The starting design is an 82-residue, three-helix minibinder directed against the replicative DNA helicase of Gammaproteobacteria. Its second helix lies across a loop and the adjoining helices of the target, while its third helix meets the same loop and the start of the helix that follows. All structures and binding effects described here are predicted by computation, and none is measured.

Target sequence: MSEIKDRQMEGLKLPPHSLEAEQSVLGGLMIDNERWDNVSERVTADDFYSRPHRTIFAQMQRLLELGKPIDLITLSEALEQNAELESVGGFAYLAELSKKYAKCSQY

Starting binder: MLKVTEEEKKEMEKEGEELIKEFADKYLDPEDEDDKKIVEKAKEQMKIIFGAYIFLSNKLPPEVAYDIFMRISKEFLASARK

The two are predicted to dock like this:
């Protein structure tokens, strides 16, 4: 069996993406729910490359549809009730997202 | 601190489209159906990049927000190259 050819490696091209941008949107929404309307006009869960991020964003949408705020506690509880918390990296990952932009909101 | 205007949003969208076009012209075949899906996914990611930029530009000095946008754009392009 021949090795994987260069053409086959090119056929496994990854779509361009930015995990930093995804984290920025998710973390920002956890801190500032008022931006949800602006983001929801442009972004859907399927736009995310990372499956954990798609899961997190979908749950954020559900919380807002239910009239609930999005924060570290409500999001982690919702993900746990749906048996998804561990698959997204657990409470620790959600906390990392919320901390990423906490300094920005203090300006 | 100035908010992002509608004109600035349009210019950033245009820059994003140009980035995707340059990537596609260099690495993709426009008649390949798999490559067309890659372009569609790239457009989805550009929506996220713009969301992040708008968010940051409302919280940070414009120069800092722009520098972060440029770093995200480089990550975006690098993620597709092999």
């Amino acid at each position: 069996m021949s090795e994987i050819k260069d053409r086959q490696m090119e056929g496994l091209k990854l779509p361009p993406h930015s995990l930093e941008a995804e984290q920025s949107v998710l973390g920002g929404l956890m801190i500032d729910n008022e931006r949800w309307d602006n983001v929801s006009e442009r972004v859907t869960a399927d736009d995310f490359y990372s499956r954990p991020h798609r899961t997190i964003f979908a749950q954020m949408q559900r919380l807002l549809e239910l009239g609930k705020p999005i924060d570290l506690i409500t999001l982690s509880e919702a993900l746990e009730q749906n048996a998804e918390l561990e698959s997204v990296g657990g409470f620790a990952y959600l906390a990392e997202l919320s901390k990423k932009y906490a300094k920005c909101s203090q300006y | 601190m100035l908010k992002v205007t509608e004109e600035e949003k349009k210019e950033m969208e245009k820059e994003g489209e140009e980035l995707i076009k340059e990537f596609a012209d260099k690495y993709l075949d426009p008649e390949d159906e798999d490559d067309k899906k890659i372009v569609e996914k790239a457009k989805e990611q550009m929506k996220i990049i713009f969301g992040a930029y708008i968010f940051l530009s409302n919280k940070l000095p414009p120069e800092v927000a722009y520098d972060i946008f440029m770093r995200i754009s480089k990550e975006f392009l690098a993620s597709a190259r092999k």

On the binder's second helix, Gln45 forms hydrogen bonds with the target, and Ile48, Ala52, Phe55 and Leu56 present a nonpolar face. Binder residues Phe23, Ala42, Phe76 and Ala80 gather around target Pro16. Each mutant is made from, and compared with, the best design so far, called the parent.

Gln45Thr shortens a binder side chain that rests against target His17 and hydrogen-bonds to Glu22 and the backbones of Ser18 and Asp47. The replacement is predicted to weaken binding greatly. The model no longer places the binder with confidence, probably because threonine, although polar, cannot span the groups that the glutamine amide links.

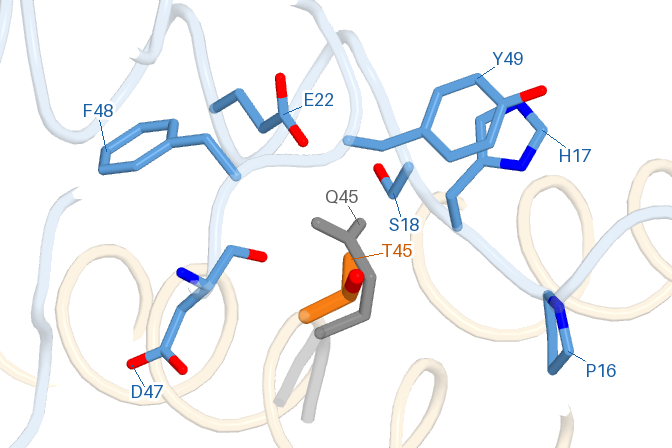
Gln45Thr overlaid on the parent's pose near target His17, Ser18, Glu22 and Asp47, with the old side chain gray, the new one orange and target residues blue. Dashes in these pictures mark polar contacts in a single prediction; the discussion ignores those that don't recur across predictions.

Phe55Leu exchanges an aromatic ring, lying against target Gly28, Leu29 and Arg35, for a smaller branched group. This mutant far outperforms the parent in silico and takes its place. Leucine keeps those neighbours and adds target Val25, Val39 and Tyr101, with a hydrogen bond from its backbone to the tyrosine. The binder shifts, bringing its Lys47, Ile49 and Lys59 against target Asp47, Ala21 and Ser105, respectively. The ring may have been too bulky to let the helix settle.

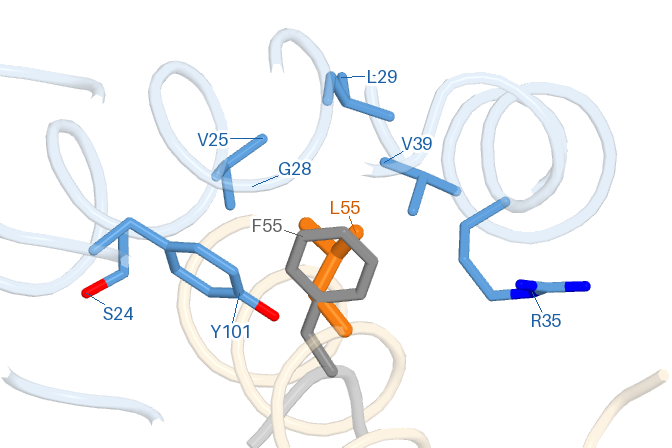
Phe55Leu among target Val25, Gly28, Leu29, Arg35, Val39 and Tyr101.

Glu13Asp + Glu44Asp shortens two acids. Binder Glu13 forms a salt bridge with target Arg42, whereas Glu44 only grazes target Asp46 and Asp47. By the model, the mutant is much less likely to bind. Asp13 preserves the bridge, but Asp44 sits against target Asp47, and some packing on target Pro15, Pro16 and Ala21 disappears. Repulsion between the acids is a plausible cause, though the two replacements are not separated.

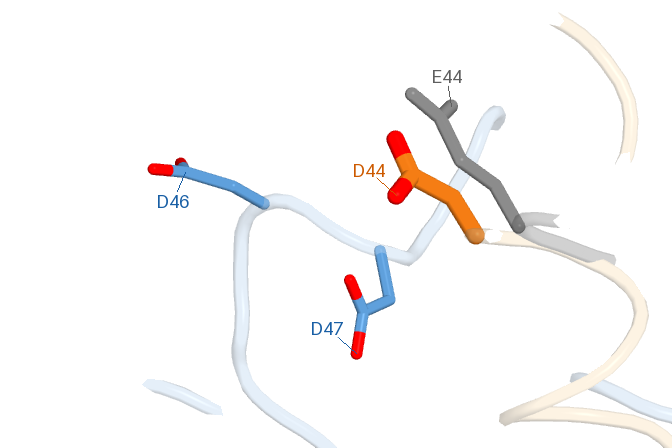
Glu44Asp beside target Asp46 and Asp47.

Lys41Phe + Phe76Asp alters two residues on the target's loop: the lysine lies along Pro15 and Pro16, and the phenylalanine covers Pro16 and His17. Together they are predicted to weaken binding severely, and no reliable pose emerges. Putting a carboxylate against a proline ring should be costly, since it sheds water without gaining a partner, but the new bulk at binder position 41 could also contribute.

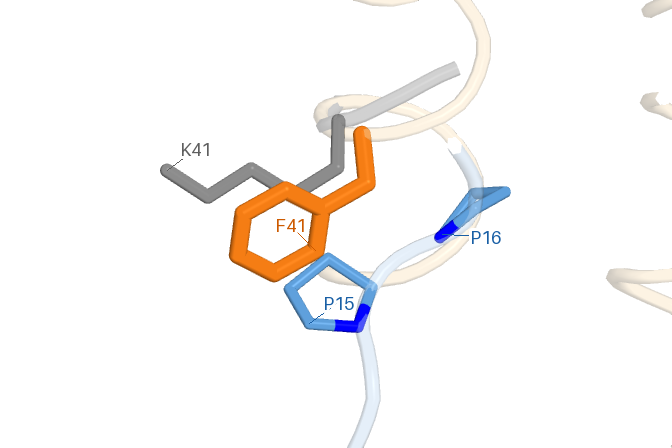
Lys41Phe, superimposed on the parent's pose, with target Pro15 and Pro16.

Lys41Ala + Pro61Lys trims the same lysine and replaces a binder loop proline that touches target Tyr107. The mutant performs about as well as the parent in silico, and the parent is retained. Ala41 still meets target Pro15 and Pro16, while Lys61 finds no lasting partner. Neither the long chain at position 41 nor the proline's contact appears essential.

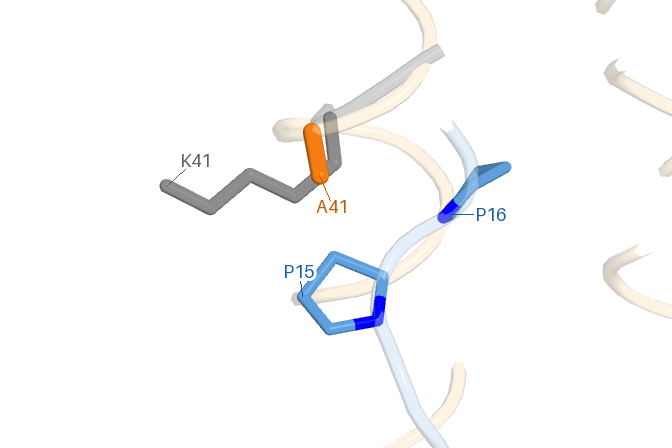
Lys41Ala next to target Pro15 and Pro16.

Asp34Ser + Gln45His changes an aspartate with no stable target contact, along with the glutamine that bonds to target Ser18, Glu22 and Asp47. It underperforms in silico by a wide margin. Ser34 remains unengaged. His45 touches target His17 and Glu22 and keeps the bond to the Ser18 backbone, but the bonds to Glu22 and Asp47 are gone. Taken with the threonine result, this suggests that the site needs glutamine's particular reach and arrangement of donors and acceptors.

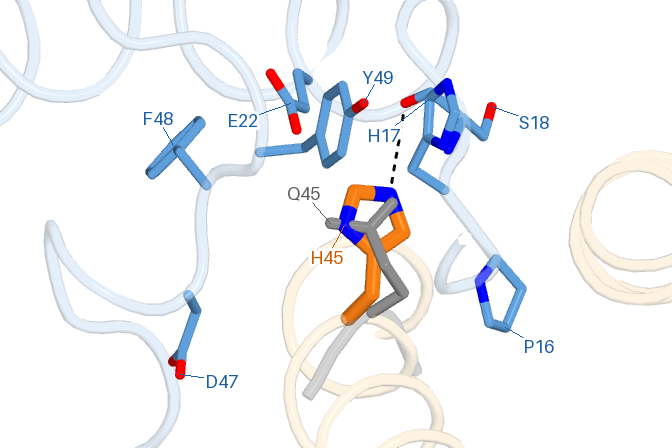
Gln45His with target His17, Ser18, Glu22 and Asp47.

Pro61Asp + Arg71Ile removes both the proline beside target Tyr107 and an arginine paired with target Glu20. The model finds this mutant far less likely to bind and gives it no dependable placement. Because lysine is tolerated at binder position 61, suspicion falls on the lost salt bridge, although aspartate there may carry a cost of its own.

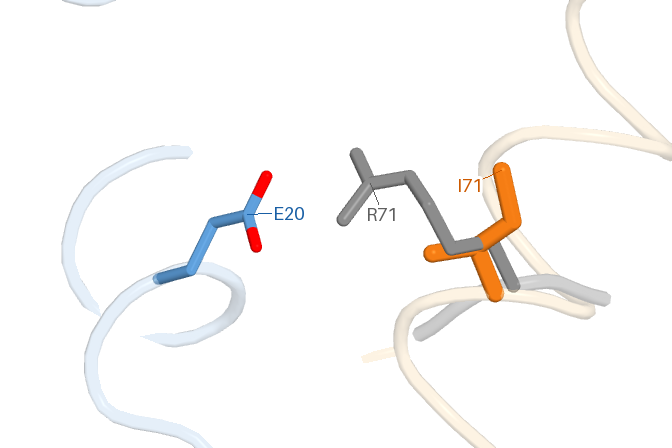
Arg71Ile, laid onto the parent's pose, opposite target Glu20.

Ile38Leu moves the branch point of a side chain that, in the parent, rests on target Pro16. It is predicted to weaken binding sharply. Leucine makes no persistent contact, the binder shifts, and its Gln45 loses the hydrogen bond to the backbone of target Asp47. Isoleucine's shape seems to help hold the second helix in register, which similar hydrophobicity alone does not achieve.

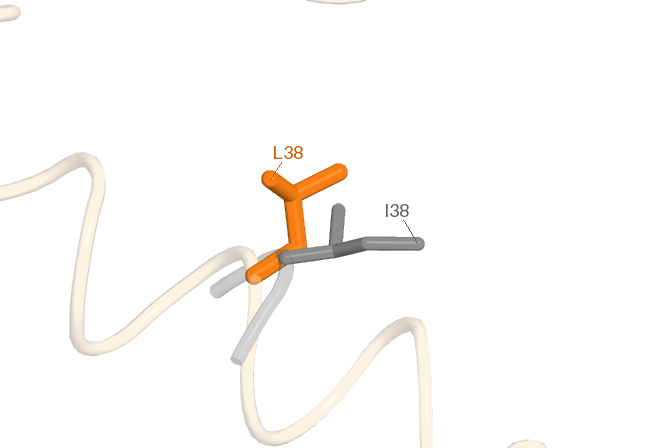
Ile38Leu, with the parent overlaid on the new pose and no target residue near enough to draw.

Met1Pro + Glu44Arg involves two marginal contacts, the methionine's with target Glu34 and Arg35 and the glutamate's with target Asp46 and Asp47. The pair is predicted to strengthen binding, and both replacements pass into the new parent. Pro1 merely brushes target Arg35, but Arg44 forms a salt bridge with target Asp47. Charge complementarity is the likelier explanation and agrees with the result for Asp44, though no mutant isolates this position.

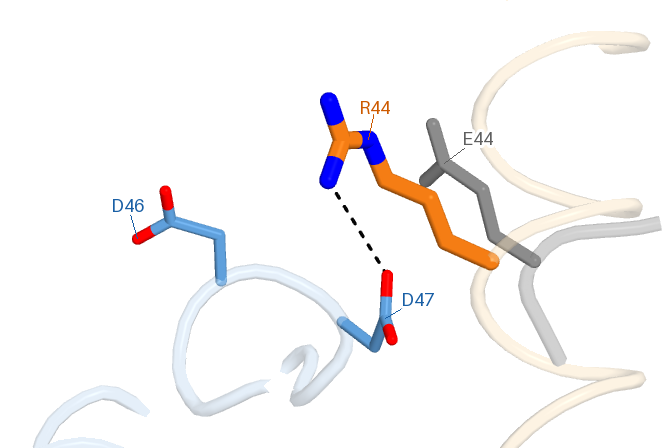
Glu44Arg beside target Asp46 and Asp47.

Arg71Thr changes only the arginine that pairs with target Glu20. By the model, the mutant is less likely to bind. Threonine does not engage the target, and neighbouring binder Ile72 also loses touch with Glu20. As with the earlier isoleucine, a short, neutral side chain presumably cannot stand in for a long, positive one.

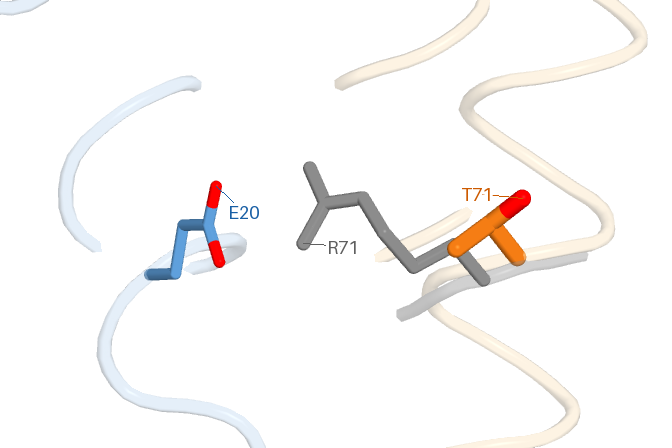
Arg71Thr opposite target Glu20.

Arg81Leu + Lys82Gln neutralizes the binder's last two side chains, which skim target Gly11 and Glu10, respectively. The mutant outperforms in silico and becomes the parent. The new contacts are just as faint, Leu81 with target Leu12 and Gln82 with target Gly11 and Leu14. Elsewhere, binder Asp35 gains a salt bridge to target Lys13, and binder Lys59 packs more extensively. Less positive charge near Lys13 may help, but the direct contacts do not explain the gain.

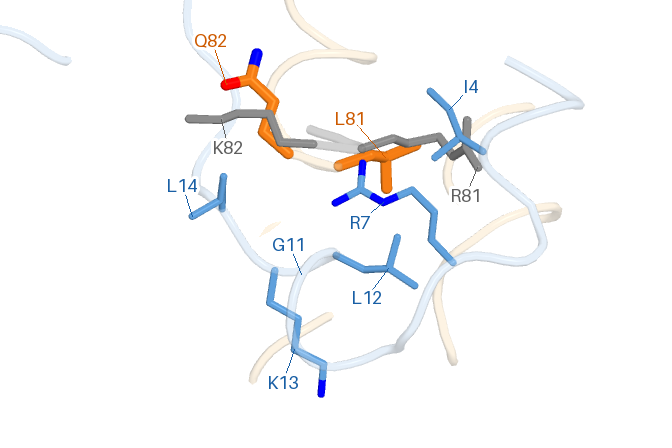
Arg81Leu + Lys82Gln near target Gly11, Leu12, Lys13 and Leu14.

Lys9Leu replaces a lysine on the first helix that only just reaches target Asn38 and Glu41. Predicted binding is essentially unchanged, so the parent stays. Leucine makes a glancing contact with target Arg42, and the position is probably too peripheral for either side chain to matter much.

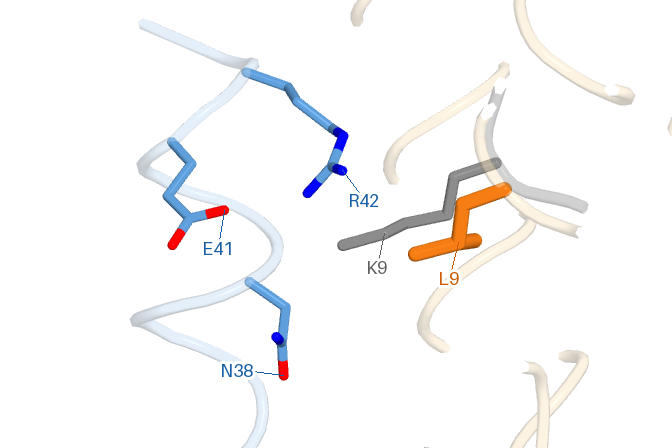
Lys9Leu with target Asn38, Glu41 and Arg42.

Ile72Leu swaps isomers on the third helix, where isoleucine leans on target Glu20. The mutant is about as likely to bind as the parent, by the model, and is not carried forward. Leucine touches target Glu20 and Ala21, while contacts around binder residues 59 to 61 rearrange. Unlike position 38, this site appears to accept either shape.

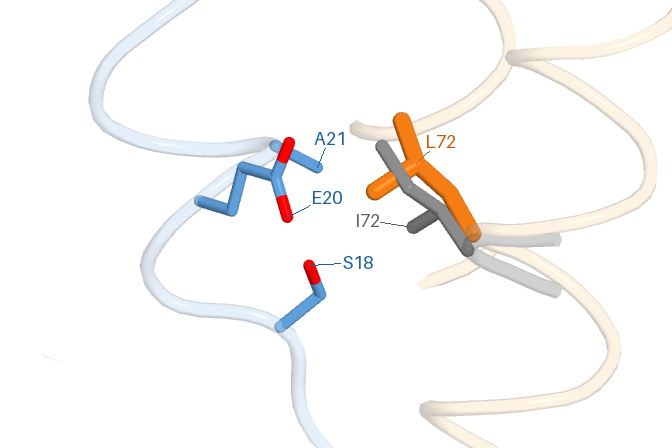
Ile72Leu alongside target Ser18, Glu20 and Ala21.

Phe76Met puts a flexible thioether in place of the ring covering target Pro16 and His17. It is predicted to strengthen binding, and the mutant becomes the parent. Methionine keeps both contacts and extends to target Ser18, while binder Leu60 and Val64 come against target Tyr107. A pliable nonpolar chain may follow the loop more closely than a rigid ring, without the burial penalty expected for the aspartate tried earlier.

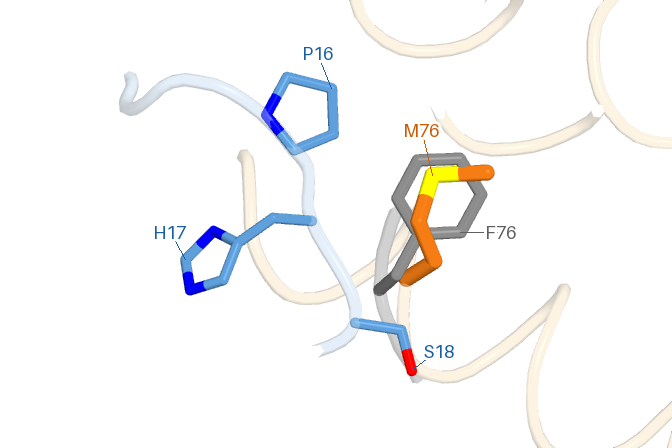
Phe76Met against target Pro16, His17 and Ser18.

Asp34Glu + Ala78Asn changes two binder residues that have no consistent partner on the target. The mutant matches the parent in silico and is set aside. Neither new side chain takes up a steady contact, which probably accounts for the lack of effect.

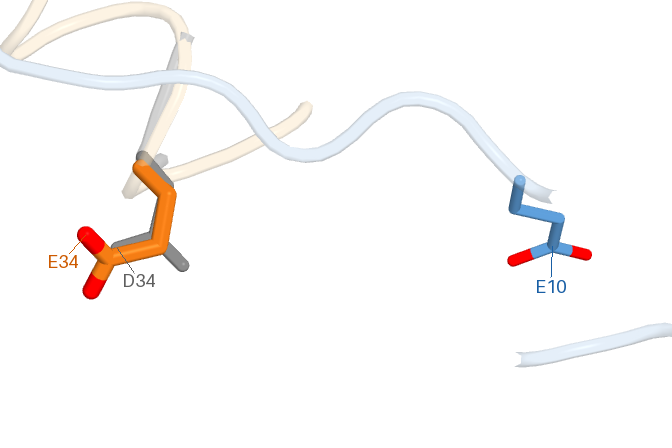
Asp34Glu shown with target Glu10.

Lys47Glu + Ala80Met reverses a charge beside target Arg42 and enlarges an alanine that touches target Pro16 and shares a backbone hydrogen bond with Leu14. Predicted binding stays about level, and the parent is kept. Binder Glu47 forms a salt bridge with Arg42, while Met80 retains the proline contact but loses the backbone bond. A gain and a loss may cancel, or both may be small.

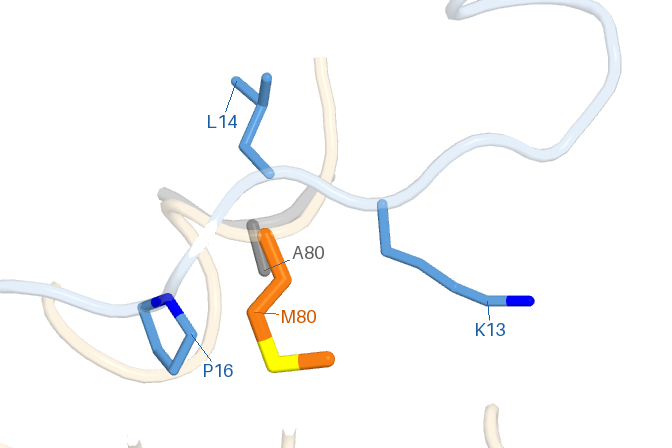
Ala80Met near target Lys13, Leu14 and Pro16.

The best design overall therefore carries Met1Pro + Glu44Arg + Phe55Leu + Phe76Met + Arg81Leu + Lys82Gln. It far outperforms the starting design in silico, and its interface is modelled with confidence.

Final binder: PLKVTEEEKKEMEKEGEELIKEFADKYLDPEDEDDKKIVEKAKRQMKIIFGAYILLSNKLPPEVAYDIFMRISKEMLASALQ

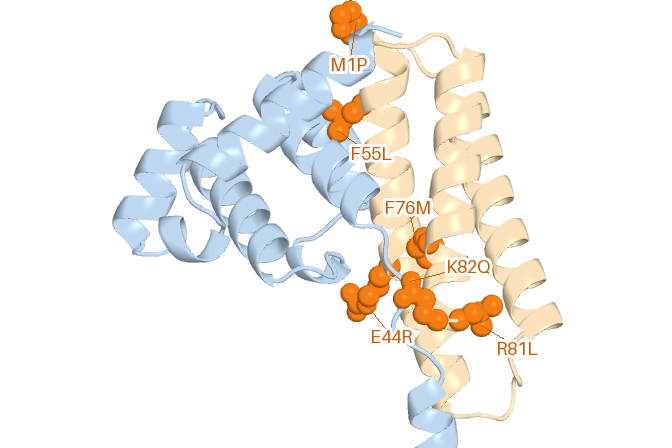
The final complex, with the target pale blue, the binder pale orange and side chains that differ from the start as orange spheres.

Against this target, the predictions favor closely fitted nonpolar side chains around a polar anchor. That anchor is binder Gln45, which links target Glu22 to the backbones of Ser18 and Asp47. Leucine is preferred to phenylalanine at binder position 55, among target Val25, Leu29, Val39 and Tyr101. The target's Pro16 loop is best served by isoleucine at 38 and methionine at 76. Binder Ile48 also packs centrally, although it is never varied.

At the edges, the predictions favor arginines at binder positions 44 and 71, facing target Asp47 and Glu20, and neutral residues at 81 and 82, with the evidence for 44, 81 and 82 coming only from paired replacements. Positions 9, 72 and 78 tolerate the changes tried. What the predictions disfavor is threonine or histidine at 45, leucine at 38, loss of the arginine at 71 and, less certainly, an acid placed against target Asp47 or Pro16.